# Editing a minibinder against Enterococcus arsenate reductase

A surface that mixes oily side chains with charges and exposed backbone poses a chemical problem: a binder must cover the nonpolar parts while compensating any polar group it cuts off from water. This site on Enterococcus arsenate reductase (thioredoxin), formed largely by loops and a stretch of helix, presented such a mixture.

Target sequence: MKKIYFLCTGNSCRSQIAEGYARKYLSTSKFEIRSAGIETHGLNPRAVKIMAEDGIDISKQTSDLIDRDYFAQADLIITLCGDAKDKCPAVPNNHEHLHWDLKDPAQAVGSEEEILAEFRKVREVIKTKVSDLNQYAPSL

Starting binder: NYNMSEREAEELYERIDRAETLEDIRRALRERGYEEIYEAFQRRTEGRGTAEQAKLYFWMHVVYPLERERRRRNQ

All structures and outcomes here were computed, and none was measured. Each round applied one or more edits to the template, meaning the best design up to that point. Edits always refer to the binder, which initially met the target mostly through helix 4, with support from helices 1 and 3.

## Round 1: Y64F

Y64F removed the hydroxyl from a helix 4 tyrosine that lay against target F71, A72 and P92 and hydrogen-bonded to H95. The edit was expected to reduce affinity. The variant could not be placed reliably on the target, suggesting that the hydroxyl helped anchor the ring.

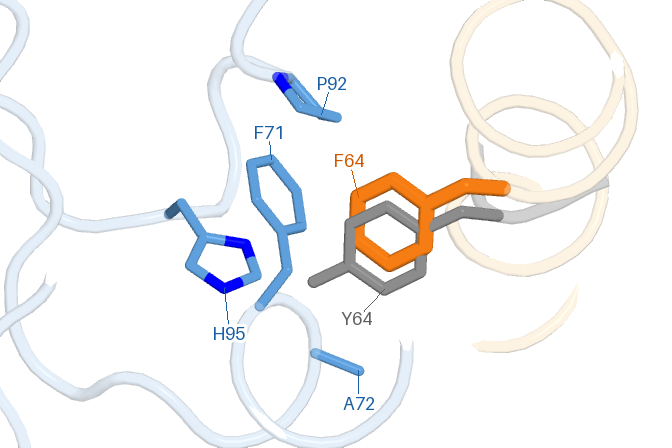
Y64F near target F71, A72, P92 and H95, with the old side chain in gray, the new one in orange and target residues in blue. Only one of the repeated predictions is pictured each time, with dashes for its possible hydrogen bonds; a bond that most other predictions lack is treated as absent in the text.

## Round 2: L56F

On helix 4, L56F enlarged a leucine that rested on target I66. This was expected to hurt. No dependable binding geometry emerged, perhaps because a rigid ring fitted the space less well than leucine.

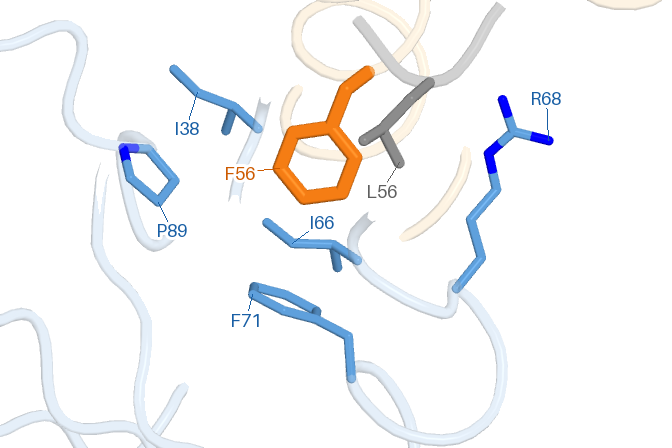
L56F among target I38, I66, R68, F71 and P89.

## Round 3: R68V

The binder's R68, on helix 4, touched and hydrogen-bonded to target N94 and H95. Replacing it through R68V was expected to enhance affinity greatly, and the variant became the template.

Valine still touched target N94, which gained a hydrogen bond from binder Y64. Elsewhere, binder Q53 lost its bond to the target's I38 backbone, and binder H61 loosened against target A90. A compact side chain may have let the target loop settle around the tyrosine, outweighing the lost bonds.

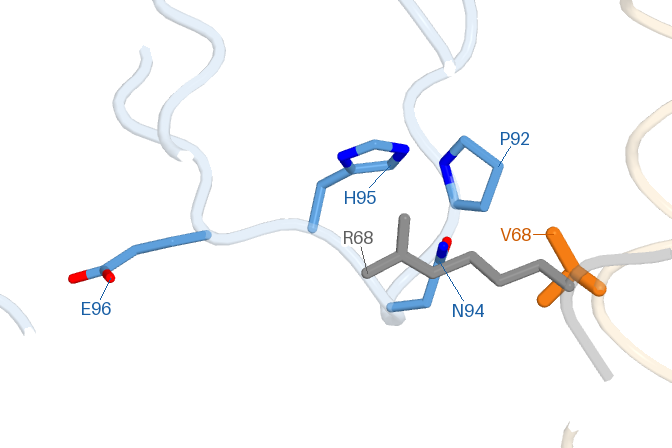
R68V beside target P92, N94, H95 and E96.

## Round 4: D17E, Y57W and Y64F

D17E lengthened a helix 1 residue that formed a salt bridge with target R68. Y57W changed a helix 4 position without a steady partner, and Y64F removed the hydroxyl now bonded to target N94 and H95. Together they were expected to reduce affinity sharply.

The salt bridge survived and W57 remained unengaged, while F64 stayed packed but lost its hydrogen bonds. Round 1 made the hydroxyl a plausible cause, though the other edits could have contributed.

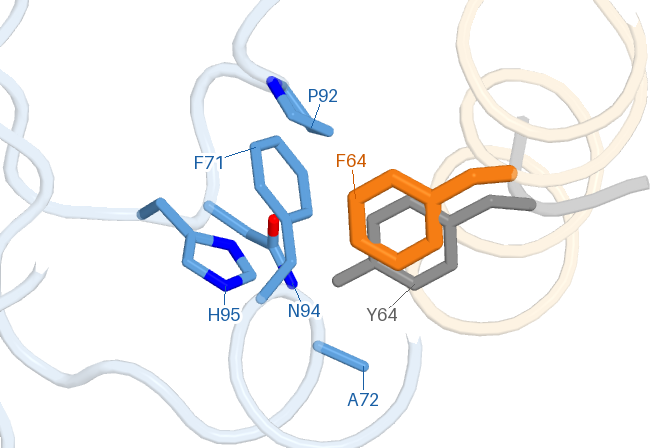
Y64F with target F71, A72, P92, N94 and H95.

## Round 5: L56K, M60W and V68I

Along helix 4, L56K altered the contact with target L65 and I66, M60W the contact with I66, F71 and P89, and V68I the contact with N94. The combination was expected to hurt badly, and it yielded no convincing complex. Charge or bulk on a nonpolar patch might explain this, but the effects could not be separated.

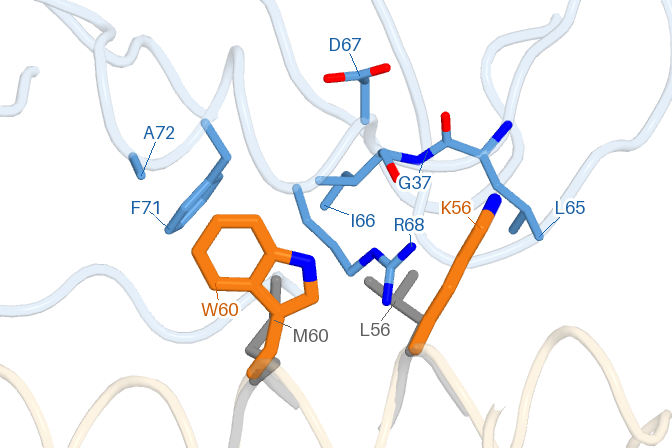
M60W and L56K laid onto the earlier design's pose, near target L65, I66, R68 and F71.

## Round 6: E52Q, Q53R and R71N

E52Q and Q53R replaced helix 4 residues that grazed target L65, with Q53 also brushing target I38 and E39. R71N changed one without lasting contact. A large reduction in affinity was expected.

Yet Q52 settled against target L65, R53 met target I38 and formed a salt bridge with E39, and binder L56 also reached I38. These added contacts did not explain the result.

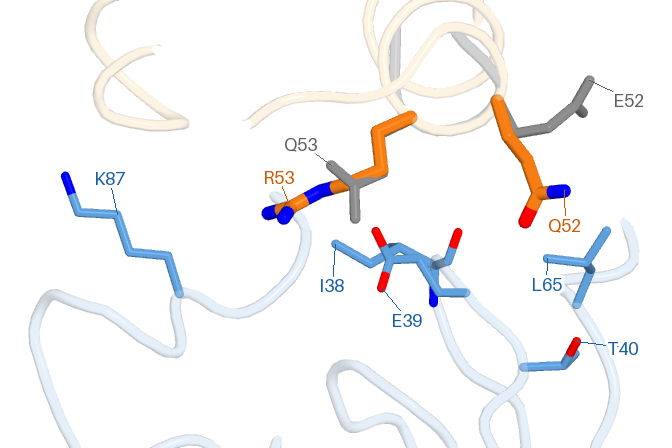
Q53R and E52Q near target I38, E39 and L65, with the old binder laid onto the new pose.

## Round 7: R44L

R44L replaced a helix 3 arginine that leaned on target K87, made a backbone hydrogen bond with it, and bonded to the backbone of target C88. The edit was expected to reduce affinity. Leucine kept the K87 interactions, and binder Y64 gained packing against target H95. The C88 bond disappeared, a possible cost on this template.

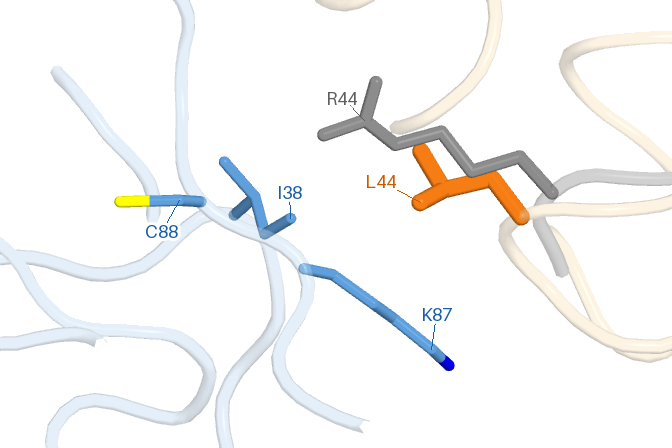
R44L beside target I38, K87 and C88.

## Round 8: Q53F

Q53F put a ring where glutamine had skimmed target I38, E39 and L65. It was expected to hurt considerably. Although phenylalanine lay against I38, a large side chain may have suited this edge poorly, which would also fit the arginine in round 6.

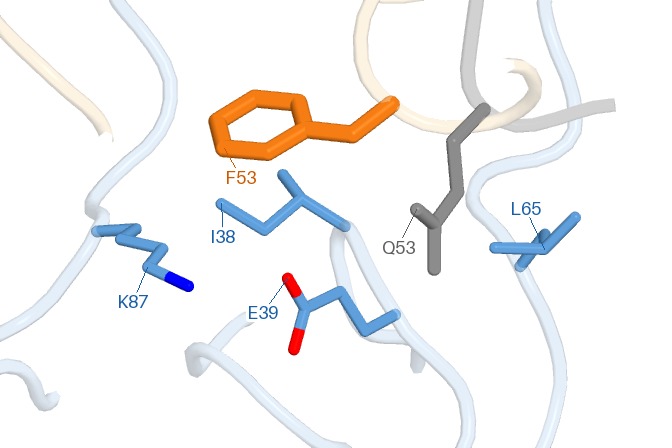
Q53F with target I38, E39, L65 and K87.

## Round 9: M60R

Binder M60 nestled among target I66, F71 and P89. With M60R, affinity was expected to fall steeply. No trustworthy arrangement was found, probably because these nonpolar neighbors offered little to compensate a buried charge.

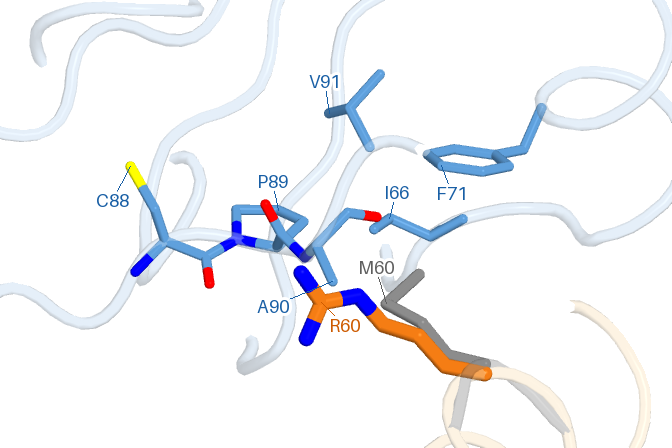
M60R laid onto the earlier design's pose, among target I66, F71, P89 and A90.

## Round 10: D17G

D17G removed the helix 1 carboxylate paired with target R68. This was expected to reduce affinity markedly. Glycine made no stable contact, so the missing salt bridge was a likely cause, although glycine's flexibility could also have weakened the helix.

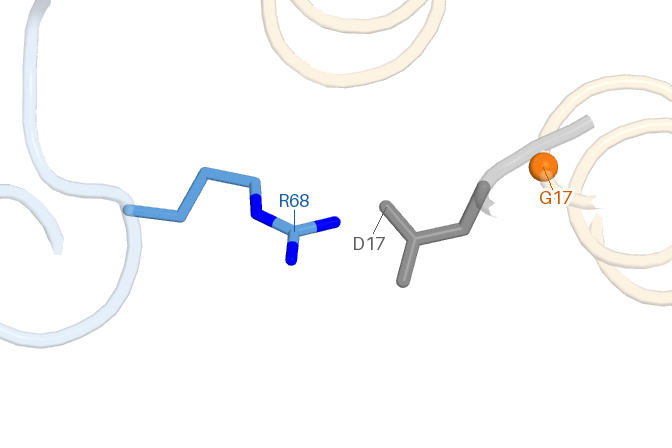
D17G opposite target R68.

## Round 11: R44I, E52D and L56Y

R44I replaced the arginine at target K87 and C88, E52D shortened the acid near target L65, and L56Y enlarged the leucine on L65 and I66. The set was expected to hurt severely, and its placement was uncertain. The ring at position 56 echoed round 2, but could not be blamed alone.

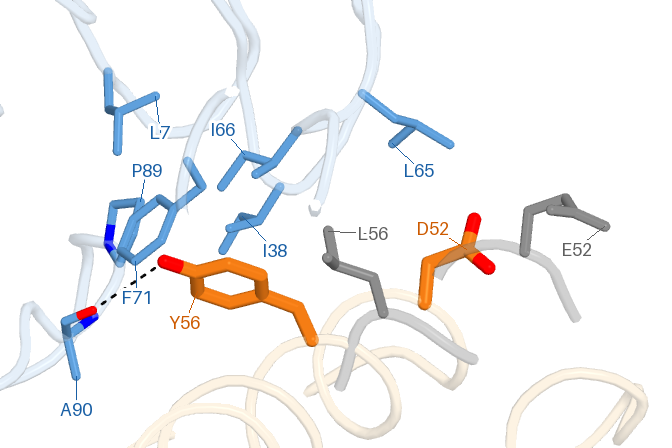
L56Y and E52D near target I38, L65, I66 and F71.

## Round 12: V68D

V68D introduced an acid where valine touched target N94. A substantial loss of affinity was expected. The variant had no well-defined binding mode. Aspartate is close to valine in size, so the likelier difficulty was stripping water from its charge beside the loop.

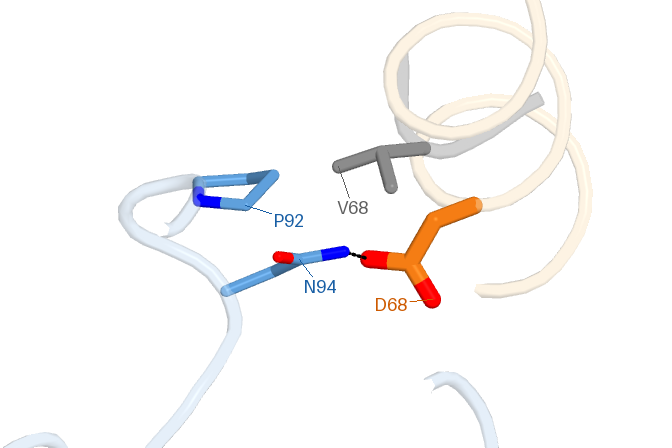
V68D beside target P92 and N94.

## Round 13: E52D, L56F and M60I

E52D, L56F and M60I changed successive turns of helix 4, a stripe facing target L65, I66, F71 and P89. They were expected to reduce affinity greatly, and no reliable complex resulted. L56F had been unfavorable alone, and isoleucine's branch next to the backbone may have added strain.

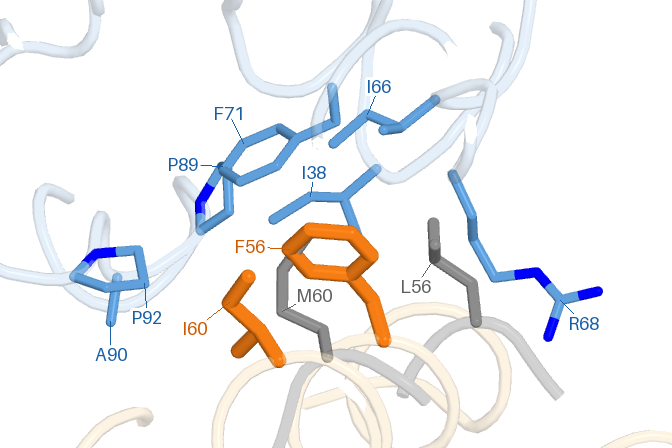
L56F and M60I among target I38, I66, F71 and P89.

## Round 14: E52I, W59Y and Y64S

E52I changed the residue bordering target L65, W59Y shrank a helix 4 ring lying on target R68 and F71, and Y64S removed the ring on target F71, A72 and P92. This was expected to hurt a great deal. New contacts could not be assigned with confidence, but lost aromatic surface was a reasonable explanation.

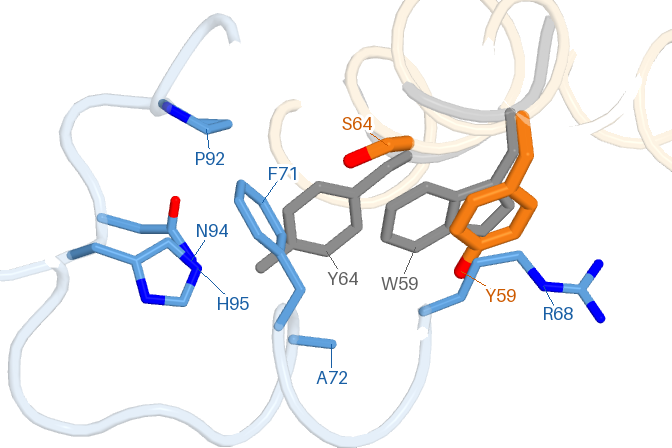
Y64S and W59Y laid onto the earlier design's pose, near target R68, F71, A72, P92 and H95.

## Round 15: M60Q

M60Q placed a neutral amide where methionine met target I66, F71 and P89. Affinity was expected to drop sharply. Glutamine hydrogen-bonded to the backbone of target A90 but gave up the nonpolar packing, apparently a poor trade. Together with round 9, this suggested that even uncharged polarity was unwelcome here.

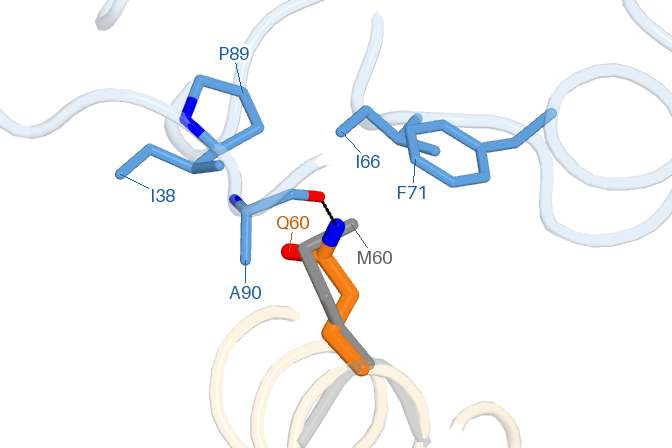
M60Q with target I66, F71, P89 and A90.

## Round 16: T45H

T45H replaced a helix 3 threonine that had no consistent contact with the target. The edit was expected to help, and it was carried into the template.

Histidine reached target I38 and E39 and hydrogen-bonded to the latter. Binder R44 also gained contact with target I38, and binder W59 with target A72. The longer, polar side chain probably extended the interface while satisfying the acid it approached.

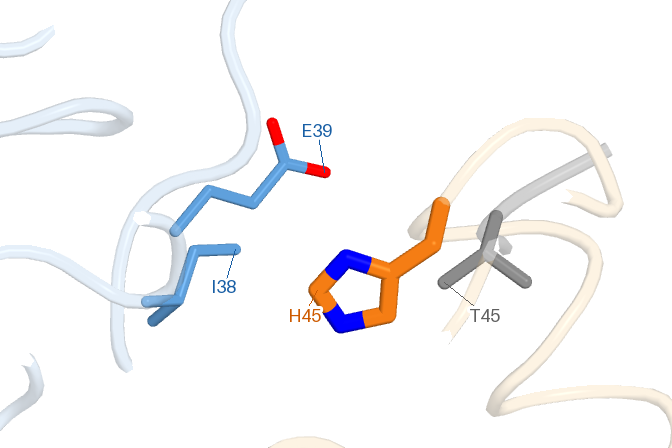
T45H beside target I38 and E39.

## Round 17: Y13L, M60L and H61N

Y13L replaced a helix 1 tyrosine hydrogen-bonded to target R68. M60L changed the methionine on target I66, F71 and P89, and H61N a helix 4 residue grazing target A90. The trio was expected to enhance affinity and gave the next template.

L13 only brushed target R68, N61 remained marginal, and L60 kept target F71 and P89 but not I66. Binder W59 lost target A72. Leucine plausibly preserved the nonpolar character of position 60, but the contacts did not explain the gain, and no single edit could be credited.

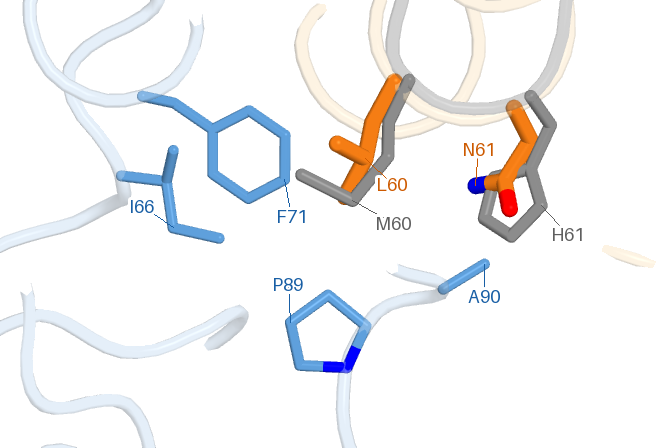
M60L and H61N near target I66, F71, P89 and A90.

## Round 18: Y64W

Y64W enlarged the ring that covered target F71, A72 and P92 and bonded to N94 and H95. Affinity was expected to stay about level, so the template kept tyrosine. Tryptophan retained the packing and the H95 bond. Unlike phenylalanine, it has a hydrogen-bond donor, which may explain why it was tolerated.

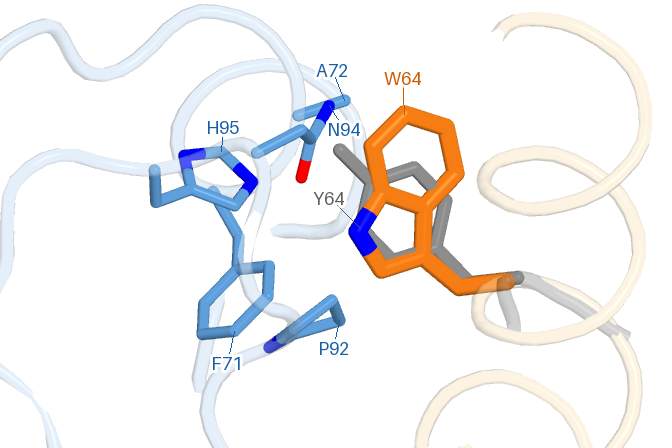
Y64W among target F71, A72, P92, N94 and H95.

## Round 19: R44A

R44A trimmed an arginine that by now rested on target I38 and K87 without its earlier hydrogen bonds. It was expected neither to help nor to hurt appreciably, and the template was unchanged. Alanine only skimmed target I38, E39 and K87. With the bond to target C88 already gone, there may have been less to lose than in round 7.

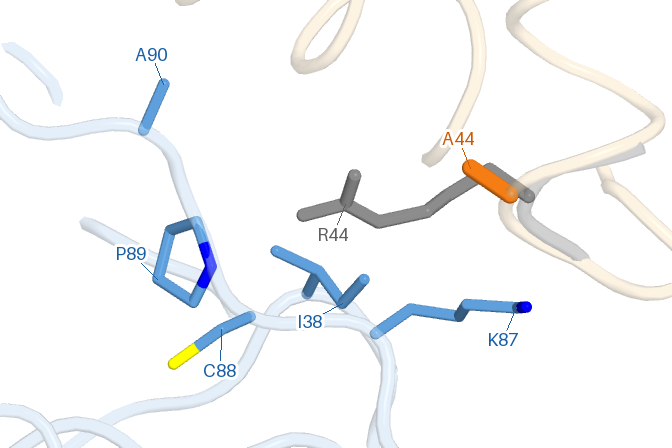
R44A near target I38, K87 and C88.

## What this target wants from a binder

The best design came from round 17 and carried Y13L, T45H, M60L, H61N and R68V. Its interface was confidently modelled, and its predicted affinity was far better than that of the start.

Final sequence: NYNMSEREAEELLERIDRAETLEDIRRALRERGYEEIYEAFQRRHEGRGTAEQAKLYFWLNVVYPLEVERRRRNQ

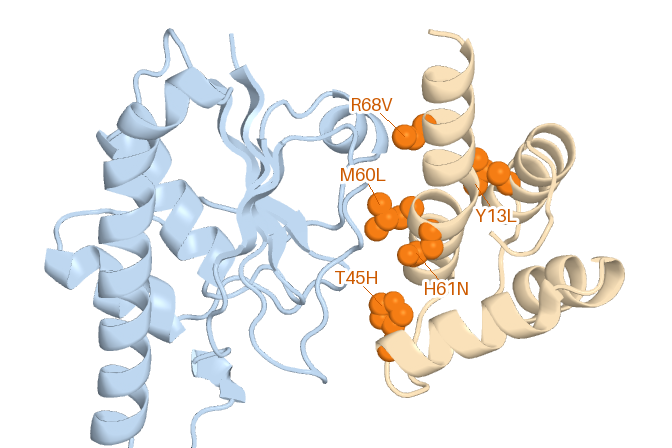
The final complex, with the target in pale blue, the binder in pale orange and side chains that differ from the start as orange spheres.

The predictions favored a nonpolar face on helix 4, with binder L56, W59 and L60 covering the target's L65, I66, F71 and P89. Position 64 did best with an aromatic side chain able to hydrogen-bond to target H95, either tyrosine or tryptophan. Position 68 favored compact, uncharged valine against target P92 and N94.

Around that core, the predictions favored an acid at binder position 17 for target R68 and histidine at 45 for target I38 and E39. Position 44 accepted arginine or alanine in the final setting.

They argued against charge or an amide at binder position 60, rings at 56, bulk at 53, charge at 68, glycine at 17 and loss of hydrogen bonding at 64. Extra contacts alone were an unreliable guide to predicted affinity.